# Nanobody variants against a 4Fe-4S ferredoxin-type domain-containing protein

Target sequence: MSEHREYPFPEIDPDICKGCRLCVAACPTDVLVISPKLNSKGFHYSEYVGQGCIGCGNCFYVCPEPSAVTVYLKGYVPEEEVS

Starting nanobody, numbered sequentially along the chain: EVQLVESGGGLVQAGGSLRLSCAASGFSGSILVMYWYRQAPGKQRVVVASIDIYGITYYSNSVKGRFTISRDNAKNTVYLQMNSLKPEDTAVYYCAALILDYDYYYYDKYWGQGTQVTVSS

This is the structural model for those sequences.
């Protein structure tokens, strides 16, 4: 689990992504790749290389799976780090 | 077969304006995202603006507030209105488009050949 986060960044839910590669093609800074790993449904999911996102949101808007991609912009404070 | 043709570049004084156009043809399907990139001499090509099929725009910090991207879906054309131009905006400007092609059931990103913009002080 990576704790190092620099805003902006995309997050892909590996259990929703079906590996269509649209987000990879849409990224203007080429910071998304297809993982060699499979998710629980047998798809190679998209993942972020860890740096270089500019916050354009294109990966979110092109993705056909409604909840697969989230783009976190500067100033957003996610809740999930508590517990 | 897919062609992106830029036009509207040229020489302009600082503080002036230019409007770039990019027309896409040679495909059957949808343009998912249209982009403007620029490449200054000796530098890497960088994105300055994009607009998706829903009209959602992105601008780099260096051009935000001065440049406006728009698209005409009926003409498959993207525009870049460049106001308050600075010598630092001097570059070759490239159009790009992510196109979903219905006839071949695939997508790719396509590039124009570029148009020179020169801003003199």
């Amino acid at each position: 689990m990576s704790e190092h986060r620099e805003y902006p960044f995309p997050e892909i839910d590996p259990d929703i992504c079906k590996g269509c590669r649209l987000c990879v093609a849409a990224c203007p800074t080429d910071v998304l790749v297809i993982s060699p790993k499979l998710n629980s449904k047998g798809f190679h999911y998209s993942e972020y290389v860890g740096q270089g996102c500019i916050g354009c949101g294109n990966c979110f808007y092109v993705c056909p799976e409604p909840s697969a991609v989230t783009v976190y912009l500067k100033g957003y404070v996610p809740e999930e780090e508590v517990s | 077969e897919v062609q992106l043709v830029e036009s509207g570049g040229g020489l302009v004084q600082a503080g002036g304006s230019l409007r770039l156009s990019c027309a896409a043809s040679g495909f059957s399907g949808s343009i998912l995202v249209m982009y403007w990139y620029r490449q200054a001499p000796g530098k890497q090509r960088v994105v300055v603006a994009s607009i998706d099929i829903y009209g959602i725009t992105y601008y780099s910090n260096s051009v935000k507030g001065r440049f406006t991207i728009s698209r005409d879906n009926a003409k498959n054309t993207v525009y870049l209105q460049m106001n308050s131009l600075k010598p630092e905006d001097t570059a070759v400007y490239y159009c790009a488009a992510l196109i979903l092609d219905y006839d071949y059931y695939y997508y790719d990103k396509y590039w124009g050949q570029g148009t020179q913009v020169t801003v003199s002080s």

The structures and binding effects described here may be plausible, but all were computed and none was measured.

## S50Y

The first mutant carried S50Y in the binder's CDR2 and was expected to hurt binding relative to the starting design. S50 had formed a hydrogen bond with target N58, whereas the tyrosine mutant could not be placed reliably on the target. A large ring may not have fitted where a small hydroxyl reached its partner. The starting design remained the current lead.

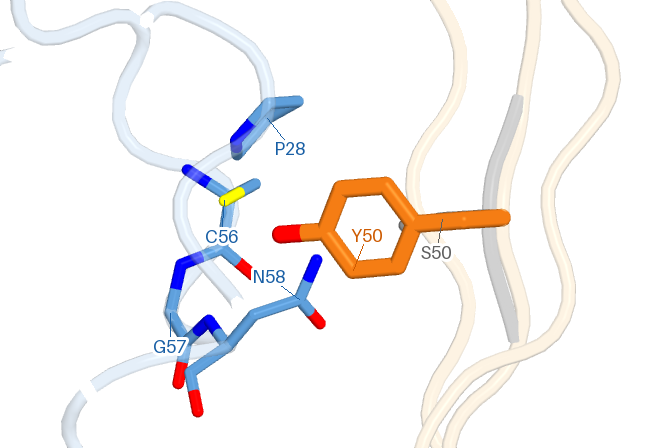
S50Y laid onto the earlier design's pose, with the old side chain in gray, the new one in orange and target P28, C56, G57 and N58 in blue. These views use one predicted model apiece and draw its polar contacts as dashes; some don't hold up in repeat predictions, and the text doesn't count them.

## D52F

D52F, also in CDR2, was expected to help greatly. The aspartate had only grazed target Y61, while phenylalanine lay against both Y61 and V62. These helical target residues offered an aromatic and aliphatic surface, which probably suited a nonpolar ring much better than a carboxylate that is costly to remove from water. This mutant became the current lead.

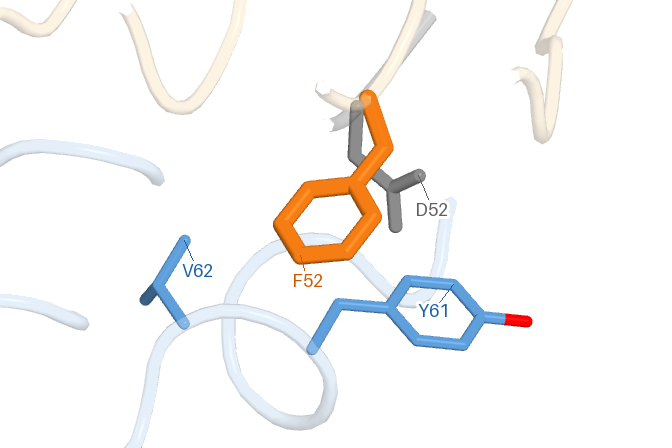
D52F beside target Y61 and V62.

## Y58F and L98N

Combining Y58F in CDR2 with L98N in CDR3 was expected to hurt. F58 kept the tyrosine's contacts with target I54 and C56 and added the intervening G55. N98 exchanged the leucine's packing against target A26 for a hydrogen bond to the backbone of A25. Elsewhere, binder V33 and S50 both lost contact with target N58. The new interactions apparently did not repay these losses, though the pair alone could not show which mutation was responsible. Neither was kept.

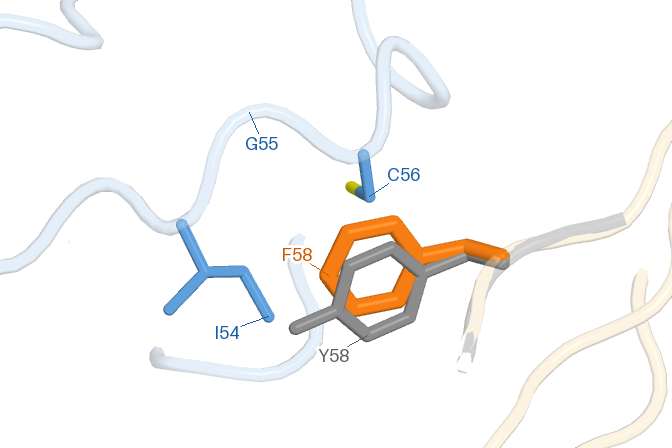
Y58F with target I54, G55 and C56.

## Y35D and K109D

Together, Y35D in CDR1 and K109D in CDR3 were expected to hurt badly. In the current lead, Y35 rested against target A26 and P28 and hydrogen-bonded to the A26 backbone, while K109 bonded to the backbone of target A25. The mutant had no dependable binding pose. Aspartate side chains normally cannot donate hydrogen bonds to backbone carbonyls, so either mutation could have contributed, and both were dropped.

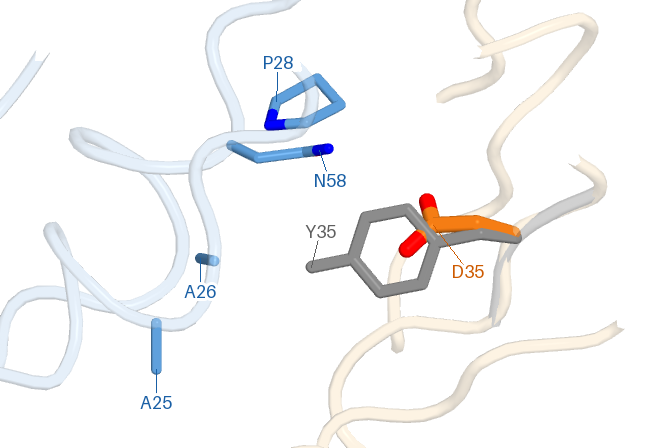
Y35D overlaid on the earlier pose, near target A25, A26, P28 and N58.

## Y35Q

The single mutation Y35Q was expected to hurt severely. No trustworthy pose emerged to compare with the tyrosine's contacts at target A26 and P28. Glutamine is neutral and can donate hydrogen bonds, so the result suggested that this ability was insufficient without the ring's reach, rigidity or packing surface. The current lead kept Y35.

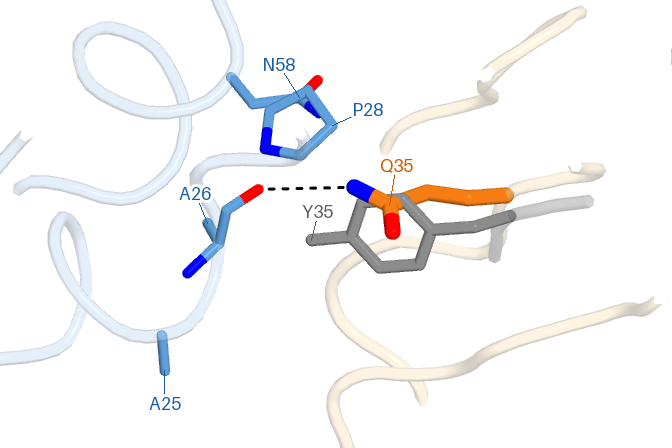
Y35Q shown with target A25, A26, P28 and N58.

## L98V

Shortening a CDR3 side chain through L98V was expected to hurt considerably. Leucine had packed against target A26, but valine only brushed L22, A25 and A26. The contacts from binder V33 and S50 to target N58 also disappeared. Because both side chains are hydrophobic, the likely difference was shape: valine branches close to the backbone and may have fallen short of the target helix. L98 stayed.

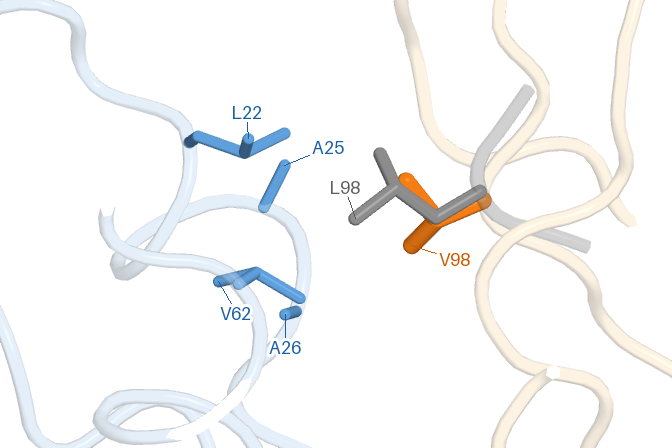
L98V among target L22, A25, A26 and V62.

## I56P

In CDR2, I56P was expected to help. Isoleucine and proline both leaned on target Y61, so the contacts did not explain the gain. Proline restricts the backbone and might have steadied the loop in a useful shape. The mutation joined D52F in the current lead.

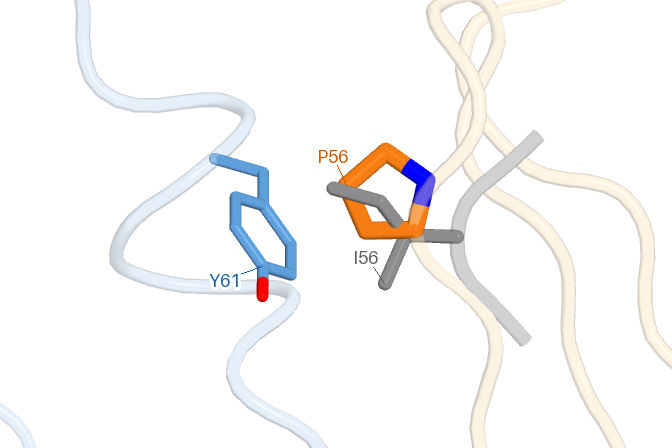
I56P next to target Y61.

## Y35D and Y58R

The mutant pairing Y35D with Y58R was expected to hurt binding substantially. In the current lead, Y35 bonded to the backbone of target A26 and touched P28, while Y58 covered target I54 and C56. With both rings replaced, no convincing placement was found. Charged groups were plausibly a poor match for these largely nonpolar patches, but their separate costs could not be assigned. The pair was set aside.

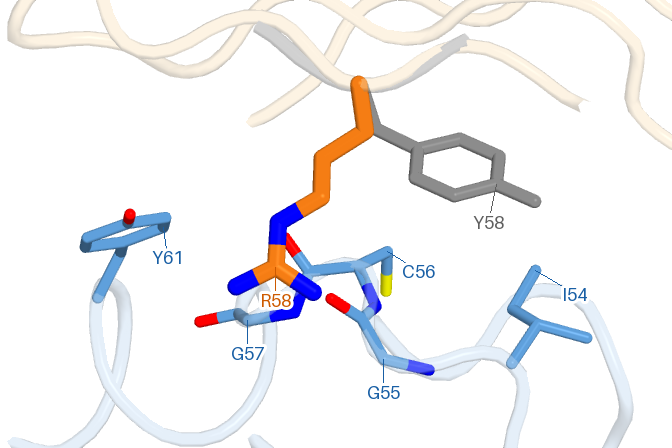
Y58R superimposed on the earlier pose, with target I54, G55, C56, G57 and Y61.

## Y58I and Y107K

Y58I in CDR2, together with Y107K in CDR3, was expected to hurt a great deal. I58 still reached target C56 but lost I54. Y107 had hydrogen-bonded to the backbone of target C20, R21 and L22 and packed against R21, L22 and A25; lysine retained only the bond to C20 and the packing against L22.

Contacts appeared elsewhere, with binder L32 meeting target V62 and binder K109 bonding to the backbone of target A25 and C27. These seemingly could not make up for the lost aromatic surfaces, although the blame could not be divided between the two sites. The current lead was unchanged.

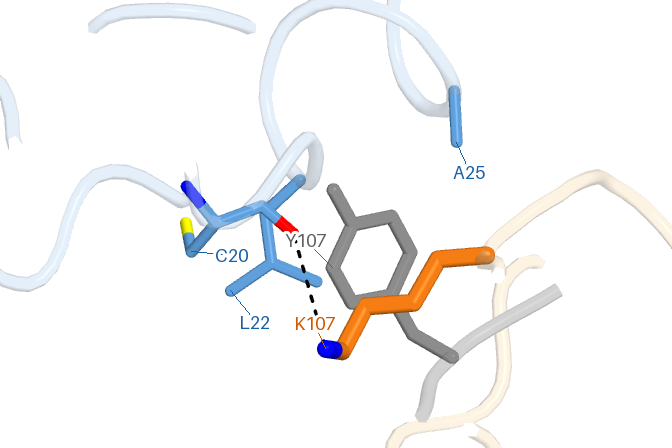
Y107K near target C20, L22 and A25, with the old binder laid onto the new pose.

## Y35D

On its own, Y35D was expected to hurt heavily. The tyrosine's hydrogen bond to the backbone of target A26 and its packing against P28 gave way to a glancing contact with target N58. Aspartate was probably too short and too polar for the site. This mutation was therefore enough for a large predicted loss, though that did not show its earlier partners, K109D and Y58R, to be harmless. It was not adopted.

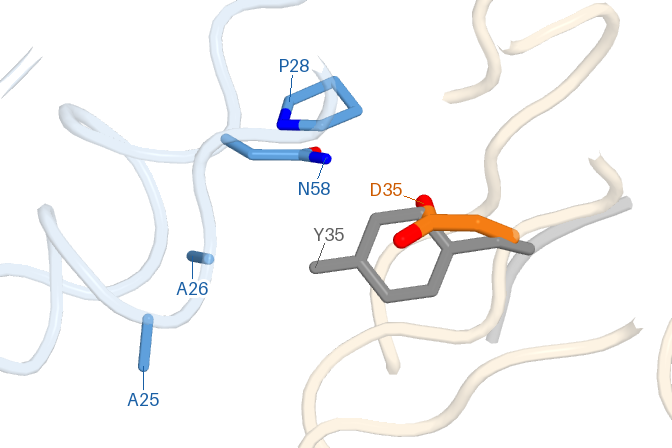
Y35D alongside target A25, A26, P28 and N58.

## Y35S and Y107Q

Replacing two tyrosines through Y35S and Y107Q was expected to hurt markedly. Y35 had engaged target A26 and P28, and Y107 had engaged C20, R21, L22 and A25. Neither replacement held a consistent contact with the target, and the binder moved to a different pose. The rings may have jointly helped to set its orientation in a way that smaller polar side chains could not. Both tyrosines remained in the current lead.

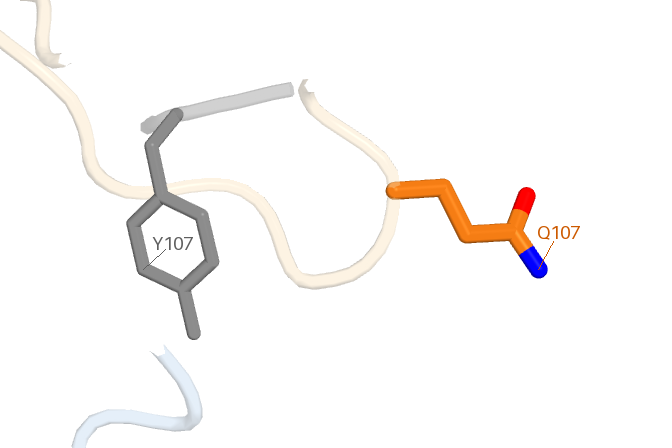
Y107Q with the old binder laid onto the new pose and no target residue near enough to be drawn.

## L98N

Taken alone, L98N was expected to hurt sharply. As in the earlier double mutant, packing against target A26 was traded for a hydrogen bond to the A25 backbone. Binder K109 gained a bond to the backbone of target C27, while binder V33 lost its contact with target N58. Read alongside L98V, this suggested that position 98 needed both the length and the nonpolar character of leucine, and that extra hydrogen bonds were no substitute. The mutation was discarded.

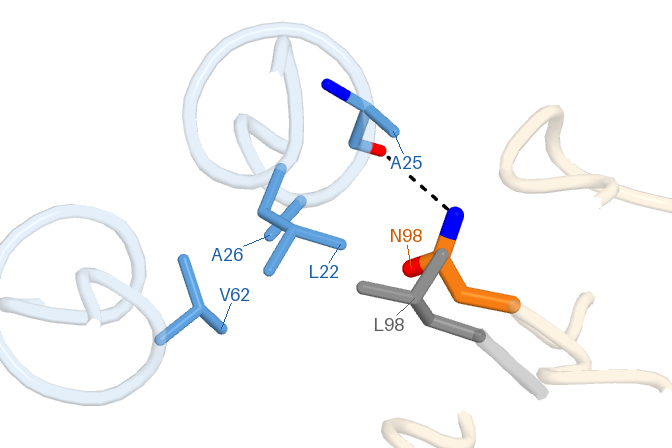
L98N with target L22, A25, A26 and V62.

## Y35I

Y35I was expected to hurt. Isoleucine preserved the packing against target P28 but lost the hydrogen bond to the A26 backbone, and binder framework residue V47 picked up a contact with target I54. The penalty was milder than with aspartate or glutamine, consistent with a hydrophobic side chain doing part of the tyrosine's job. The current lead again kept Y35.

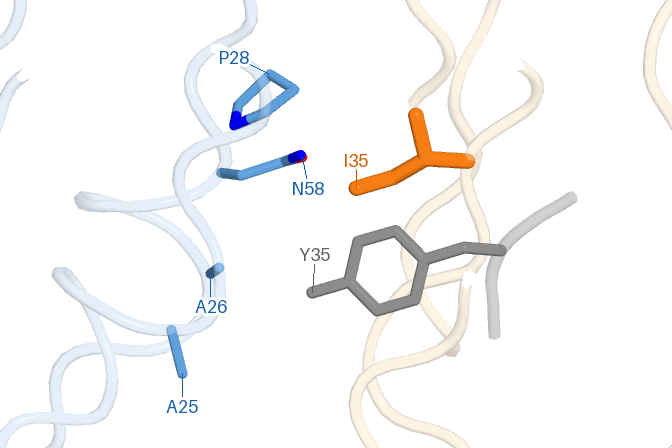
Y35I beside target A25, A26, P28 and N58.

## L32V

The CDR1 mutation L32V was expected to hurt binding. Leucine had made only marginal contact with target L22, and valine made similarly faint contact with target V62. These contacts offered no clear explanation, though an effect on the loop's own shape was possible. L32 was retained.

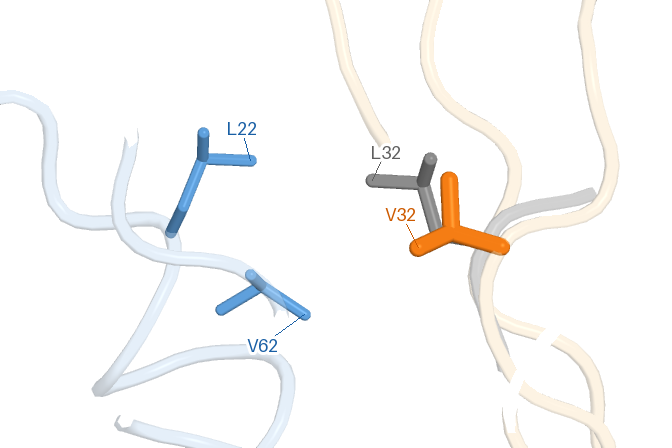
L32V shown with target L22 and V62.

## P56Q and Y107F

P56Q in CDR2 and Y107F in CDR3 were, as a pair, expected to help. Q56 sat against target Y61, as proline had. F107 gave up the tyrosine's hydrogen bonds to the backbone of target C20, R21 and L22 but kept the packing against R21, L22 and A25. The hydroxyl thus appeared dispensable in this setting, perhaps because its bonds did little more than repay the cost of leaving water. No new contact accounted for the gain, and neither mutation could be credited separately. Both entered the current lead.

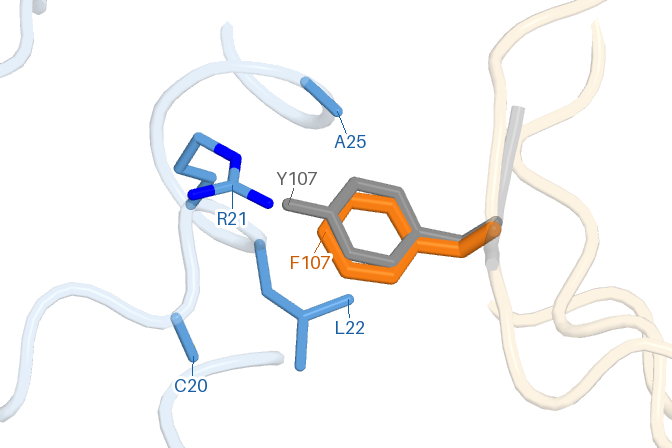
Y107F near target C20, R21, L22 and A25.

## F107I

Exchanging the ring for a branched chain, F107I was expected to hurt. Isoleucine still contacted target L22 but no longer reached R21 or A25. Hydrophobicity alone seemed insufficient here, probably because a broad, flat ring could span more of the surface at the start of the target helix. The current lead kept F107.

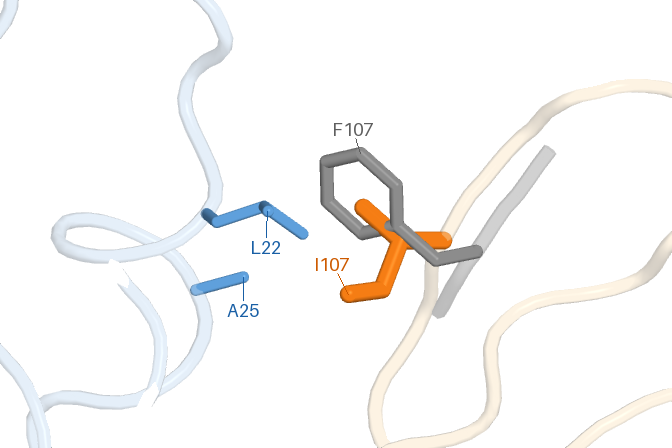
F107I by target L22 and A25, with the old binder overlaid on the new pose.

## The final design and what the predictions favored

The best design of the series carried D52F, I56Q and Y107F relative to the start, with position 56 having passed through proline. It was predicted to bind far better than the starting nanobody, although confidence in its modelled interface was only moderate.

Final sequence: EVQLVESGGGLVQAGGSLRLSCAASGFSGSILVMYWYRQAPGKQRVVVASIFIYGQTYYSNSVKGRFTISRDNAKNTVYLQMNSLKPEDTAVYYCAALILDYDYYYFDKYWGQGTQVTVSS

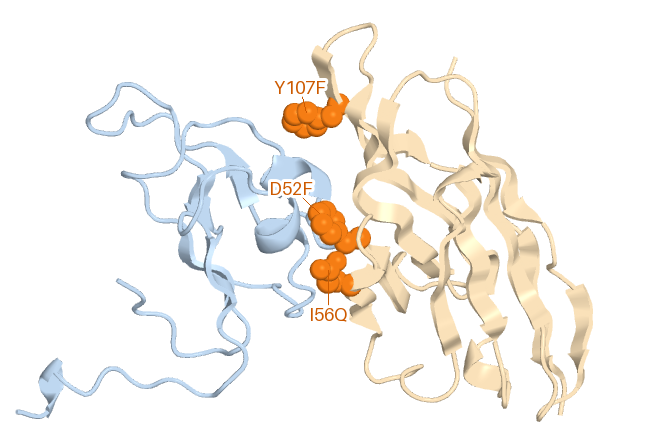
The whole final complex, with the target in pale blue, the binder in pale orange and the side chains that differ from the start as orange spheres.

The predictions favored a binder that covered the target's nonpolar patches with well-fitted, mostly aromatic side chains. The clearest gain came from F52 against target Y61 and V62. Binder Y35 combined packing against target P28 with a hydrogen bond to the A26 backbone, and no tested replacement matched it. Framework residues Y37 and V47 also surrounded target P28, with Y37 bonding to its backbone, but neither was varied.

Along the target surface from R21 to A26, the preferred binder residues were leucine at 98 and an aromatic ring at 107, which did not need a hydroxyl. Target N58 was met by binder V33 and by S50, where the small serine was favored over tyrosine. Binder Y58 covered target I54 and C56, though it was only ever changed alongside another position, leaving its requirements less certain. Position 56 accepted quite different side chains while staying against target Y61.

The predictions argued against short or highly polar replacements for binder Y35, a return to aspartate at 52, a bulky ring at 50, valine at 32 or 98, and loss of the ring at 107. They also argued against giving up close nonpolar packing, as at position 98, in exchange for a hydrogen bond to the target's backbone.